The target is glutathione peroxidase.

Target sequence: MKPLLSLLLTMSIFSTVCAEKSTLDIPLKDIDGKSTSLKAHKGKVMLVVNVASQCGLTRQYKQLQTVHSKYAKKGFTVLGFPCNQFGRQEPGSELEIKKFCSDNYNVTFPLHSKIEVNGKNAHPLYKKIKKESGGSDKISWNFEKFLLDGNGKVIKRFSPRTKPDSKEITSEIEKALN

Starting binder sequence: RSLPDDFEDAEQLAYYIADQFEIDVEEYADEIEEAFNKSKSFKEFLDYLKDNFSIDADEYSEEVKEAYDKLKNQ

Backbone model:
């Protein structure tokens, strides 16, 4: 009787572990509509940012690109997620967003399909990283930032007003890269 | 372009106001949020915006007032 109960408990534990998706396994679509996930960036430090093209903070794309270029060869990437939930400041199509980012900011970091980040229909990635951060369940505005380690674990969360190239962010990137 | 349907808190309202009036969001969003939190009336908040940013907030006063009253009653 005890061996059968132990086997059932073991199978139940394995089932529970296998049922939870890691952050890296969460399905995404890139800005071209192709299926992807954060597994494409496994082992890299990742800065996850919800973005918009028509915001007073849209100029942060310049700093995001600067930080991306500075640390990319050291195992870092910025990951952009267009979102229209804040001031309706991302109304365009993925094609229009991609062109805007390239033409105005020379963005070379990965962009993704437009998602929601708050509410009932928030993307599973954002539900997970908000919860894991231990902070508010609410993204506060465009250009909120999450720093993830190479396994997709949340290291730190930064407000929209924190500049991507600030010492507050760059010191955490450098610490995570070490 | 339509305005957002709701602001969930004073922080979102402050970011929106800074953006609408071309105020540097990175510099002043926290100050605007603090002014909202400390204000006892919409008139007091509106006077703060006029006095500190030299902007004509009267053009948007009805929408800002509606958001102000909603958030203050939370």
């Amino acid at each position: 009787m005890k061996p059968l109960l132990s086997l059932l408990l073991t199978m139940s534990i394995f089932s529970t572990v296998c049922a939870e998706k890691s952050t890296l396994d969460i399905p995404l679509k890139d800005i071209d509509g192709k299926s992807t996930s954060l597994k494409a960036h496994k082992g890299k430090v990742m800065l996850v940012v919800n973005v918009a093209s028509q915001c007073g903070l849209t100029r942060q794309y310049k700093q995001l690109q600067t930080v991306h270029s500075k640390y990319a060869k050291k195992g870092f990437t910025v990951l952009g997620f267009p979102c229209n939930q804040f001031g309706r400041q991302e109304p365009g199509s993925e094609l229009e967003i991609k062109k805007f980012c390239s033409d105005n900011y020379n963005v070379t970091f990965p962009l993704h399909s437009k998602i929601e980040v708050n509410g009932k229909n928030a993307h599973p990635l954002y539900k997970k990283i908000k919860k894991e951060s231990g902070g508010s369940d609410k993204i506060s505005w465009n250009f909120e930032k999450f720093l993830l380690d190479g396994n997709g674990k949340v290291i730190k969360r930064f407000s929209p007003r924190t500049k991507p190239d600030s010492k507050e962010i760059t010191s955490e990137i450098e610490k995570a890269l070490n | 372009r339509s305005l957002p349907d709701d602001f969930e808190d004073a922080e979102q309202l402050a970011y929106y106001i800074a953006d609408q009036f071309e105020i540097d969001v990175e510099e002043y969003a926290d100050e605007i949020e603090e002014a909202f939190n400390k204000s006892k009336s919409f008139k007091e908040f509106l006077d703060y915006l006029k006095d500190n940013f030299s902007i004509d907030a009267d053009e948007y006063s009805e929408e800002v007032k509606e958001a102000y009253d909603k958030l203050k009653n939370q």

Every structure and binding outcome here was predicted by computer, not measured.

The binder bearing V25A+D30N was predicted to far outperform the starting design. In the binder's second helix, V25 had rested against the target's L57, which the smaller alanine only grazed. D30 had formed a salt bridge with target R161, and the neutral asparagine hydrogen-bonded to it instead. Meanwhile, binder Y15 gained contact with target L57 and a hydrogen bond to the R161 backbone, and binder E11 bonded to target S140. The first helix may have settled in better, though neither change can be credited alone. This variant became the baseline, the best design so far.

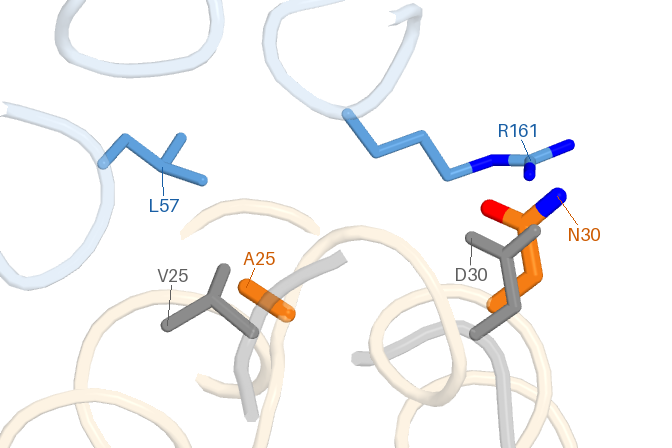
V25A and D30N beside target L57 and R161, with old side chains in gray, new ones in orange and target residues in blue. The close-ups each come from a single predicted structure, whose polar contacts are dashed; some don't hold up in repeat predictions, and the text doesn't count them.

The L3Q variant, set against that baseline, was an equivalent binder in the predictions. In the binder's opening loop, leucine had made no steady contact, and glutamine only brushed the target's N84, Q85 and R88. Binder E8 lost its salt bridge to target K138, at no evident cost. The baseline stayed.

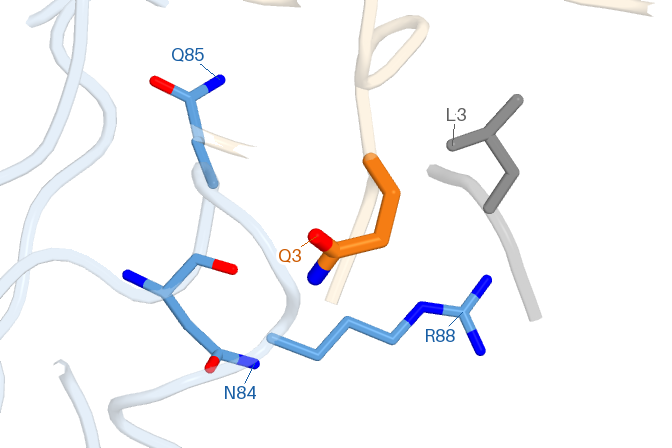
L3Q near target N84, Q85 and R88, with the old binder laid onto the new pose.

P4Y+Q12I+E26K+A29Q made predicted binding much weaker, leaving no reliable placement on the target. Binder P4 and A29 had contributed little contact, but Q12 had hydrogen-bonded to the backbone of target I139. Binder E26 had bonded to target Q60 and lain against L57, R161 and K163. A lysine among those positive side chains is a plausible culprit, though it was not tested alone.

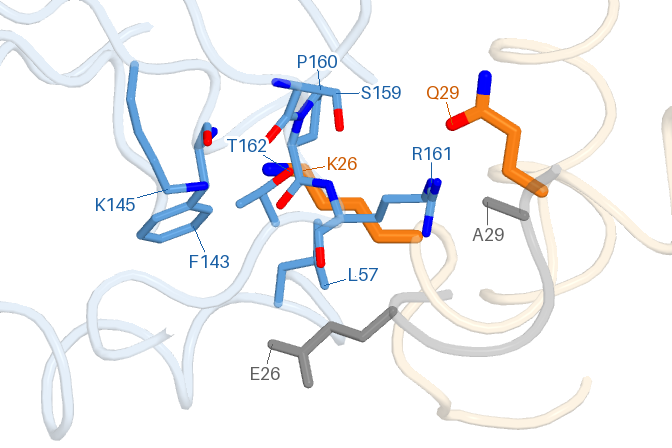
E26K and A29Q laid onto the earlier pose, near target L57, P160 and R161.

Variant D9L+A25E showed a large loss in predicted affinity, and its position on the target was uncertain. D9, in the binder's loop, had only skimmed target K138. Binder A25 sat beside the hydrophobic target L57, where a longer, charged side chain may have been hard to accommodate.

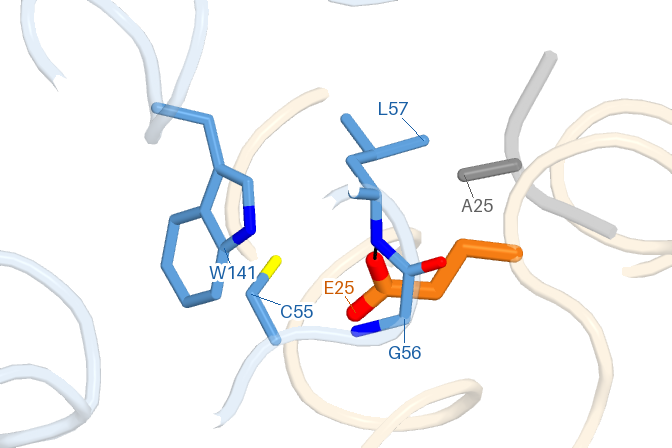
A25E with target C55, G56, L57 and W141.

The binder bearing Y16R+A25Y fell far below the baseline in the predictions and could not be docked with confidence. Y16, on the first helix, had leaned on the target's W141, so arginine replaced an aromatic partner with a charged one. Tyrosine also added considerable bulk at binder position 25. Either could account for the result.

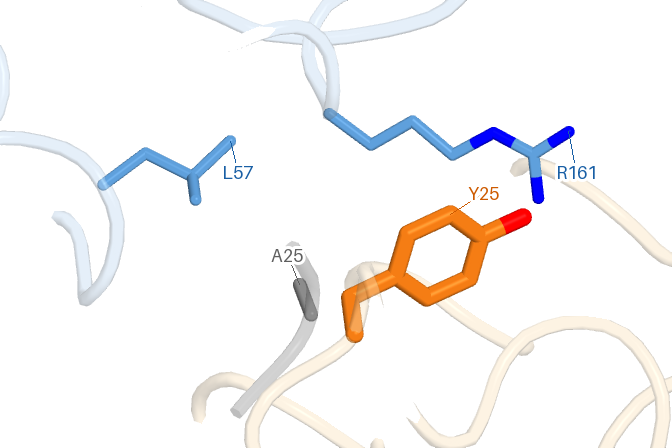
A25Y beside target L57 and R161.

The D6N variant was computed to bind about as well as the baseline and was not kept. The loop aspartate had lightly touched target Q85, while asparagine had no steady partner. Once again, binder E8's salt bridge to target K138 vanished without an apparent penalty.

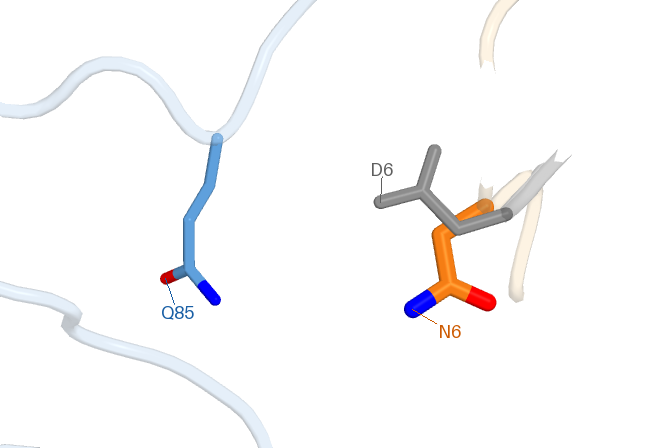
D6N near target Q85.

Q12D+Y15L+D19M+N30E weakened predicted binding sharply, and no dependable complex emerged. Binder Y15 had touched the target's L57, W141, P160 and R161, and leucine has neither its ring nor its hydroxyl. Binder D19 had hydrogen-bonded to target Q89 and the G56 backbone, a role that suits methionine poorly. The bonding residues Q12 and N30 were replaced too, so the blame cannot be assigned.

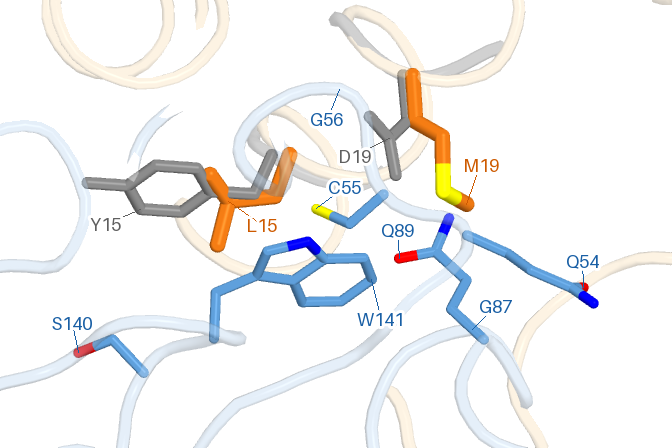
Y15L and D19M laid onto the earlier pose, near target G56, Q89 and W141.

Variant F7V brought a gain in predicted affinity. Both phenylalanine and valine sat against the target's W141, but with valine in the loop, neighboring binder D6 reached target Q85 and F86 and hydrogen-bonded to the G87 backbone. Binder E8 lost contact with target K138. The smaller side chain probably let the loop lie closer to the target, and F7V joined the baseline.

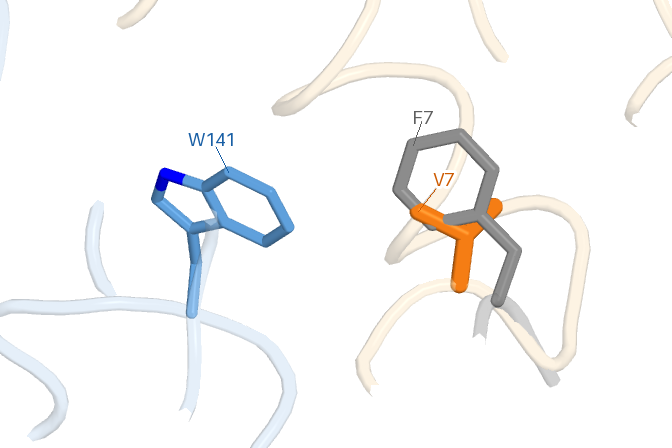
F7V against target W141.

The binder bearing Q12M performed like the new baseline in the predictions. At this first-helix position, methionine gave up glutamine's hydrogen bond to the target's I139 backbone and lay against K138 and S140, while binder E8 regained contact with K138. The added contact seems to have offset the lost bond. The baseline was unchanged.

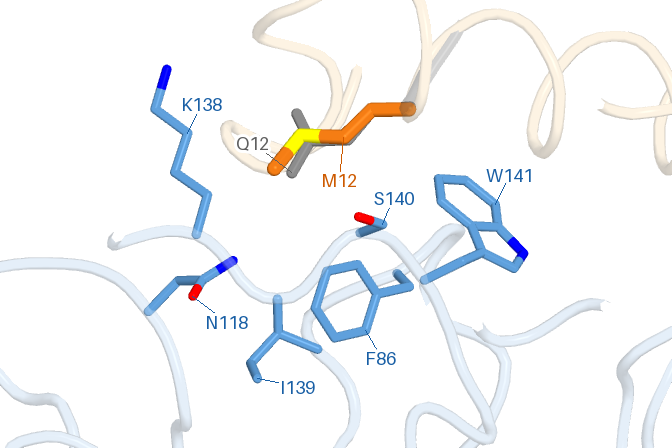
Q12M among target K138, I139, S140 and W141.

The L3Q+D6N+Q12M+A67L variant was a stronger predicted binder than the baseline. Where leucine had lacked a partner, binder Q3 met the target's G87 and R88 and made a backbone-to-backbone hydrogen bond with G87. Binder N6 bonded to the backbone of target Q85 in place of G87, M12 extended its contacts to target W141, and D5 gained a salt bridge to target R88. Position 67, in the binder's fourth helix, made no steady contact before or after. The first three changes had each been neutral alone, so the gain may reflect their combination, the presence of V7, or an indirect effect of A67L. All four were carried forward.

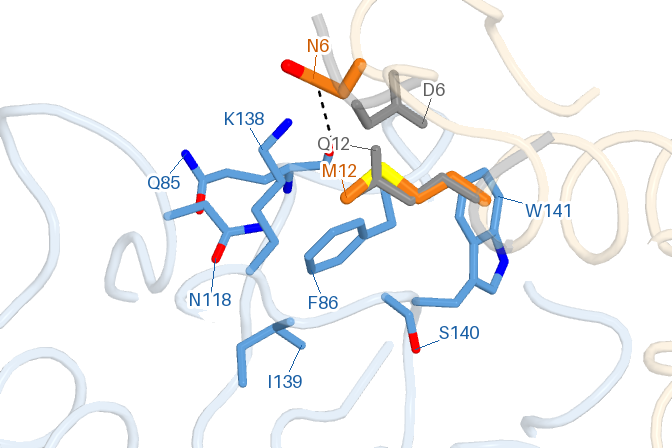
Q12M and D6N near target Q85, F86, K138, S140 and W141.

D5N made predicted binding weaker. The binder's asparagine still touched target R88 and bonded to the G87 backbone, but it could not keep the salt bridge, and binder Q3 lost its hold on both residues. Binder E63 paired with R88 instead, evidently without making up the difference. The charge at position 5 appears to help anchor the loop.

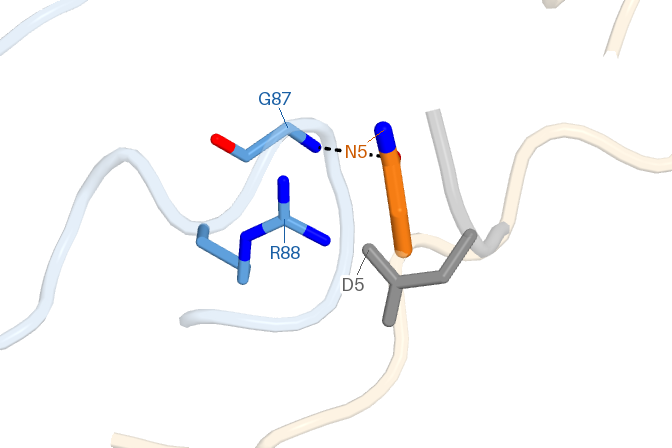
D5N beside target G87 and R88.

Variant D5R+Y16L suffered a large drop in computed affinity, with no trustworthy binding arrangement. Binder position 5 now carried the same charge as its former partner, target R88, and position 16 lost the ring that had met target W141. The weaker prediction for D5N makes the charge reversal suspect, but Y16L may also have contributed.

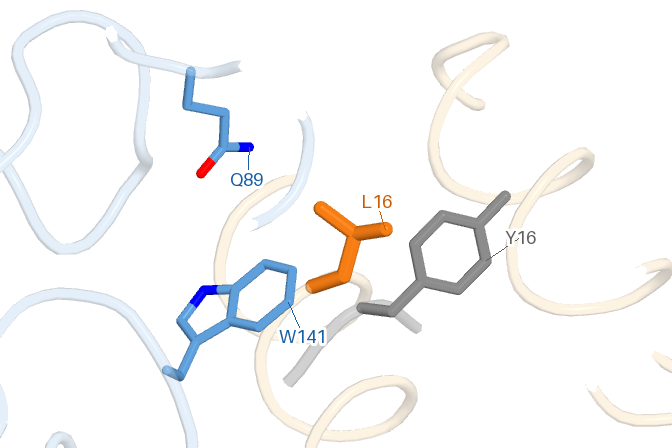
Y16L near target Q89 and W141.

The binder bearing E8K+Y15M+D19Q+E26A was predicted to do far worse than the baseline, and its placement was unresolved. Binder E8 and E26 had formed salt bridges with target K138 and R59, respectively, which the replacements could not make. The Y15 ring was gone too, as was the D19 carboxylate, at a position bonded to target G56, Q89 and W141. Any of these losses could have mattered.

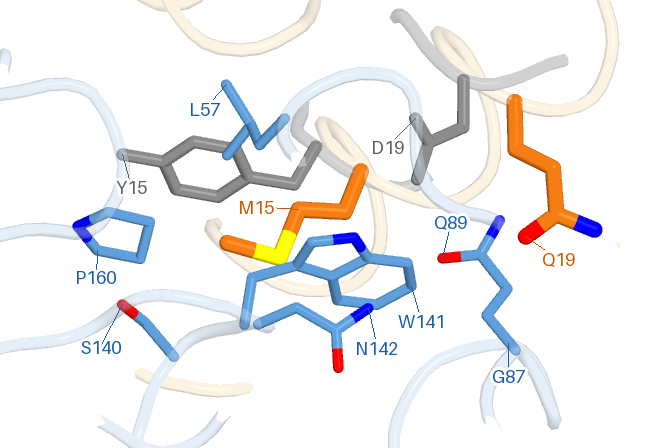
D19Q and Y15M laid onto the earlier pose, near target L57, Q89, W141 and P160.

The R1Y variant was a weaker binder in the model. The binder's first residue had only grazed target G87, and as tyrosine it bonded through its backbone to R88. Binder E8 and M12 also gained contacts. However, Q3's backbone bond to target G87, D5's salt bridge to R88 and N6's close contact with Q85 all disappeared, suggesting that the new grip pulled the loop out of a better arrangement.

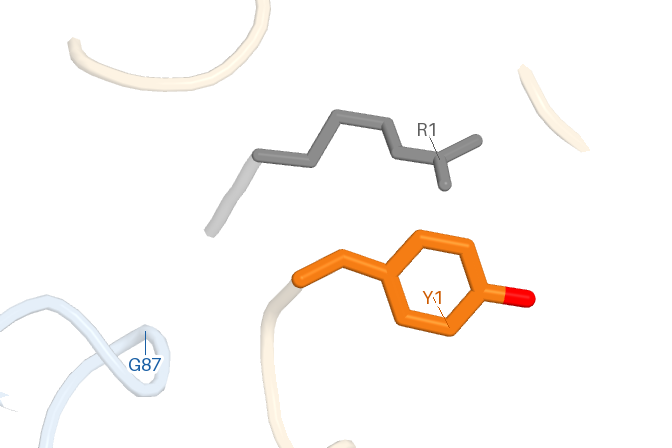
R1Y near target G87, with the old binder laid onto the new pose.

A29S weakened predicted binding. Alanine, in the second helix, had made only slight contact with target R161. Serine hydrogen-bonded to it, and binder E11 and E33 added salt bridges to the same arginine, while binder E26 lost contact with it. The contacts do not clearly explain the decline, though R161 may have been drawn from a better position.

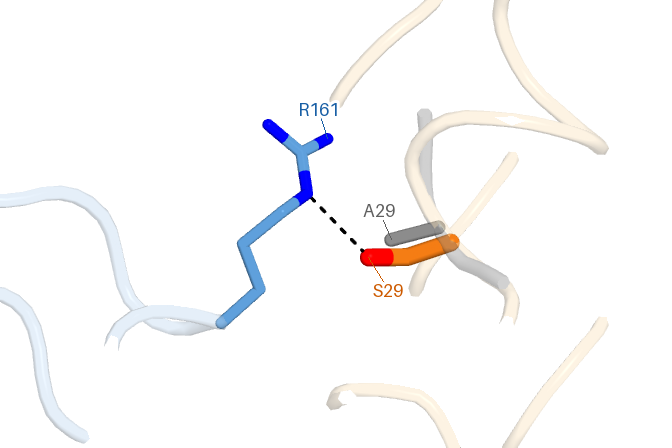
A29S beside target R161.

Variant D5W+E8W+M12T+N30D showed a large loss in predicted affinity. The binder's tryptophans found plenty to touch, W5 meeting target Q85 and R88, and W8 meeting F86 and K138 through S140. But the salt bridges from both positions were gone, binder T12 retained only target W141, and Q3 came away from target G87 and R88. Binder D30 restored a salt bridge to target R161, yet the added bulk and this bridge apparently did not compensate.

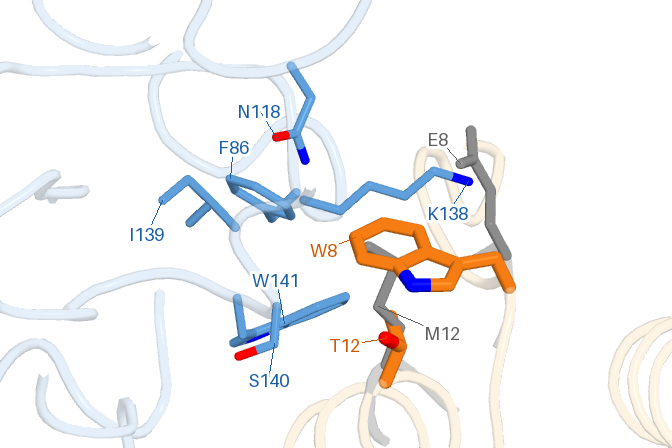
E8W and M12T near target F86, K138, I139, S140 and W141.

The binder bearing M12N+Y15E was predicted to fall well short of the baseline and had no convincing fit to the target. Both binder positions had touched target W141, and Y15 had also covered L57 and P160. Shorter polar and charged side chains probably suited this largely nonpolar patch poorly.

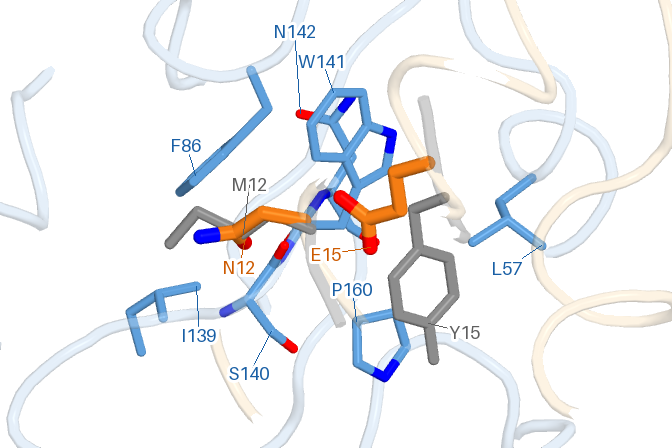
Y15E and M12N laid onto the earlier pose, near target L57, S140, W141 and P160.

The best design overall carried L3Q+D6N+F7V+Q12M+V25A+D30N+A67L. It was predicted to bind far better than the start, with a confidently modelled interface.

Final binder sequence: RSQPDNVEDAEMLAYYIADQFEIDAEEYANEIEEAFNKSKSFKEFLDYLKDNFSIDADEYSEEVKELYDKLKNQ

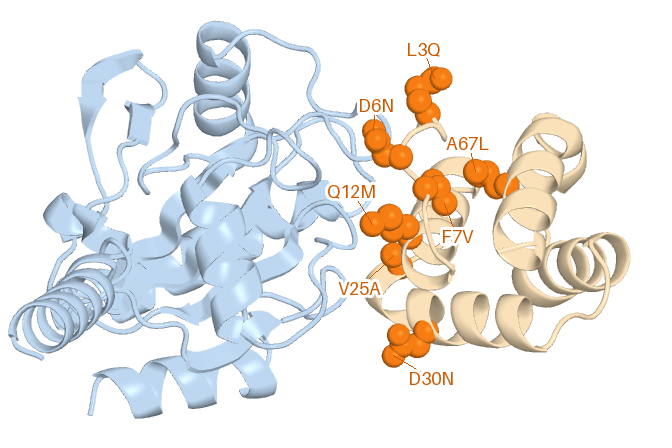
The final complex, with the target in pale blue, the binder in pale orange and side chains that differ from the start as orange spheres.

The predictions favor a binder that covers the target's W141, L57 and P160 with aromatic and hydrophobic side chains. In this design, that meant tyrosines at 15 and 16, valine rather than phenylalanine at 7, and a small alanine at 25, with methionine and glutamine performing alike at 12. Every variant that replaced Y15, Y16 or A25 did far worse, although each carried other changes too.

Around that patch, the predictions favor acidic and polar partners. Binder D5 paired with target R88, and it has the most direct support, since removing its charge alone lowered predicted affinity. Binder D24 and E26 paired with target R59, D19 hydrogen-bonded to target G56, Q89 and W141, and N30 to target R161. Binder Q3 and N6 held the opening loop against the target's backbone at G87 and Q85, whereas the bridge from binder E8 to target K138 seemed dispensable.

The computed results argue against positive charges facing the target's arginines and lysines, and against bulky replacements that disturb the opening loop. They also discourage adding contacts for their own sake, since R1Y and A29S each made a new hydrogen bond and still lowered predicted affinity.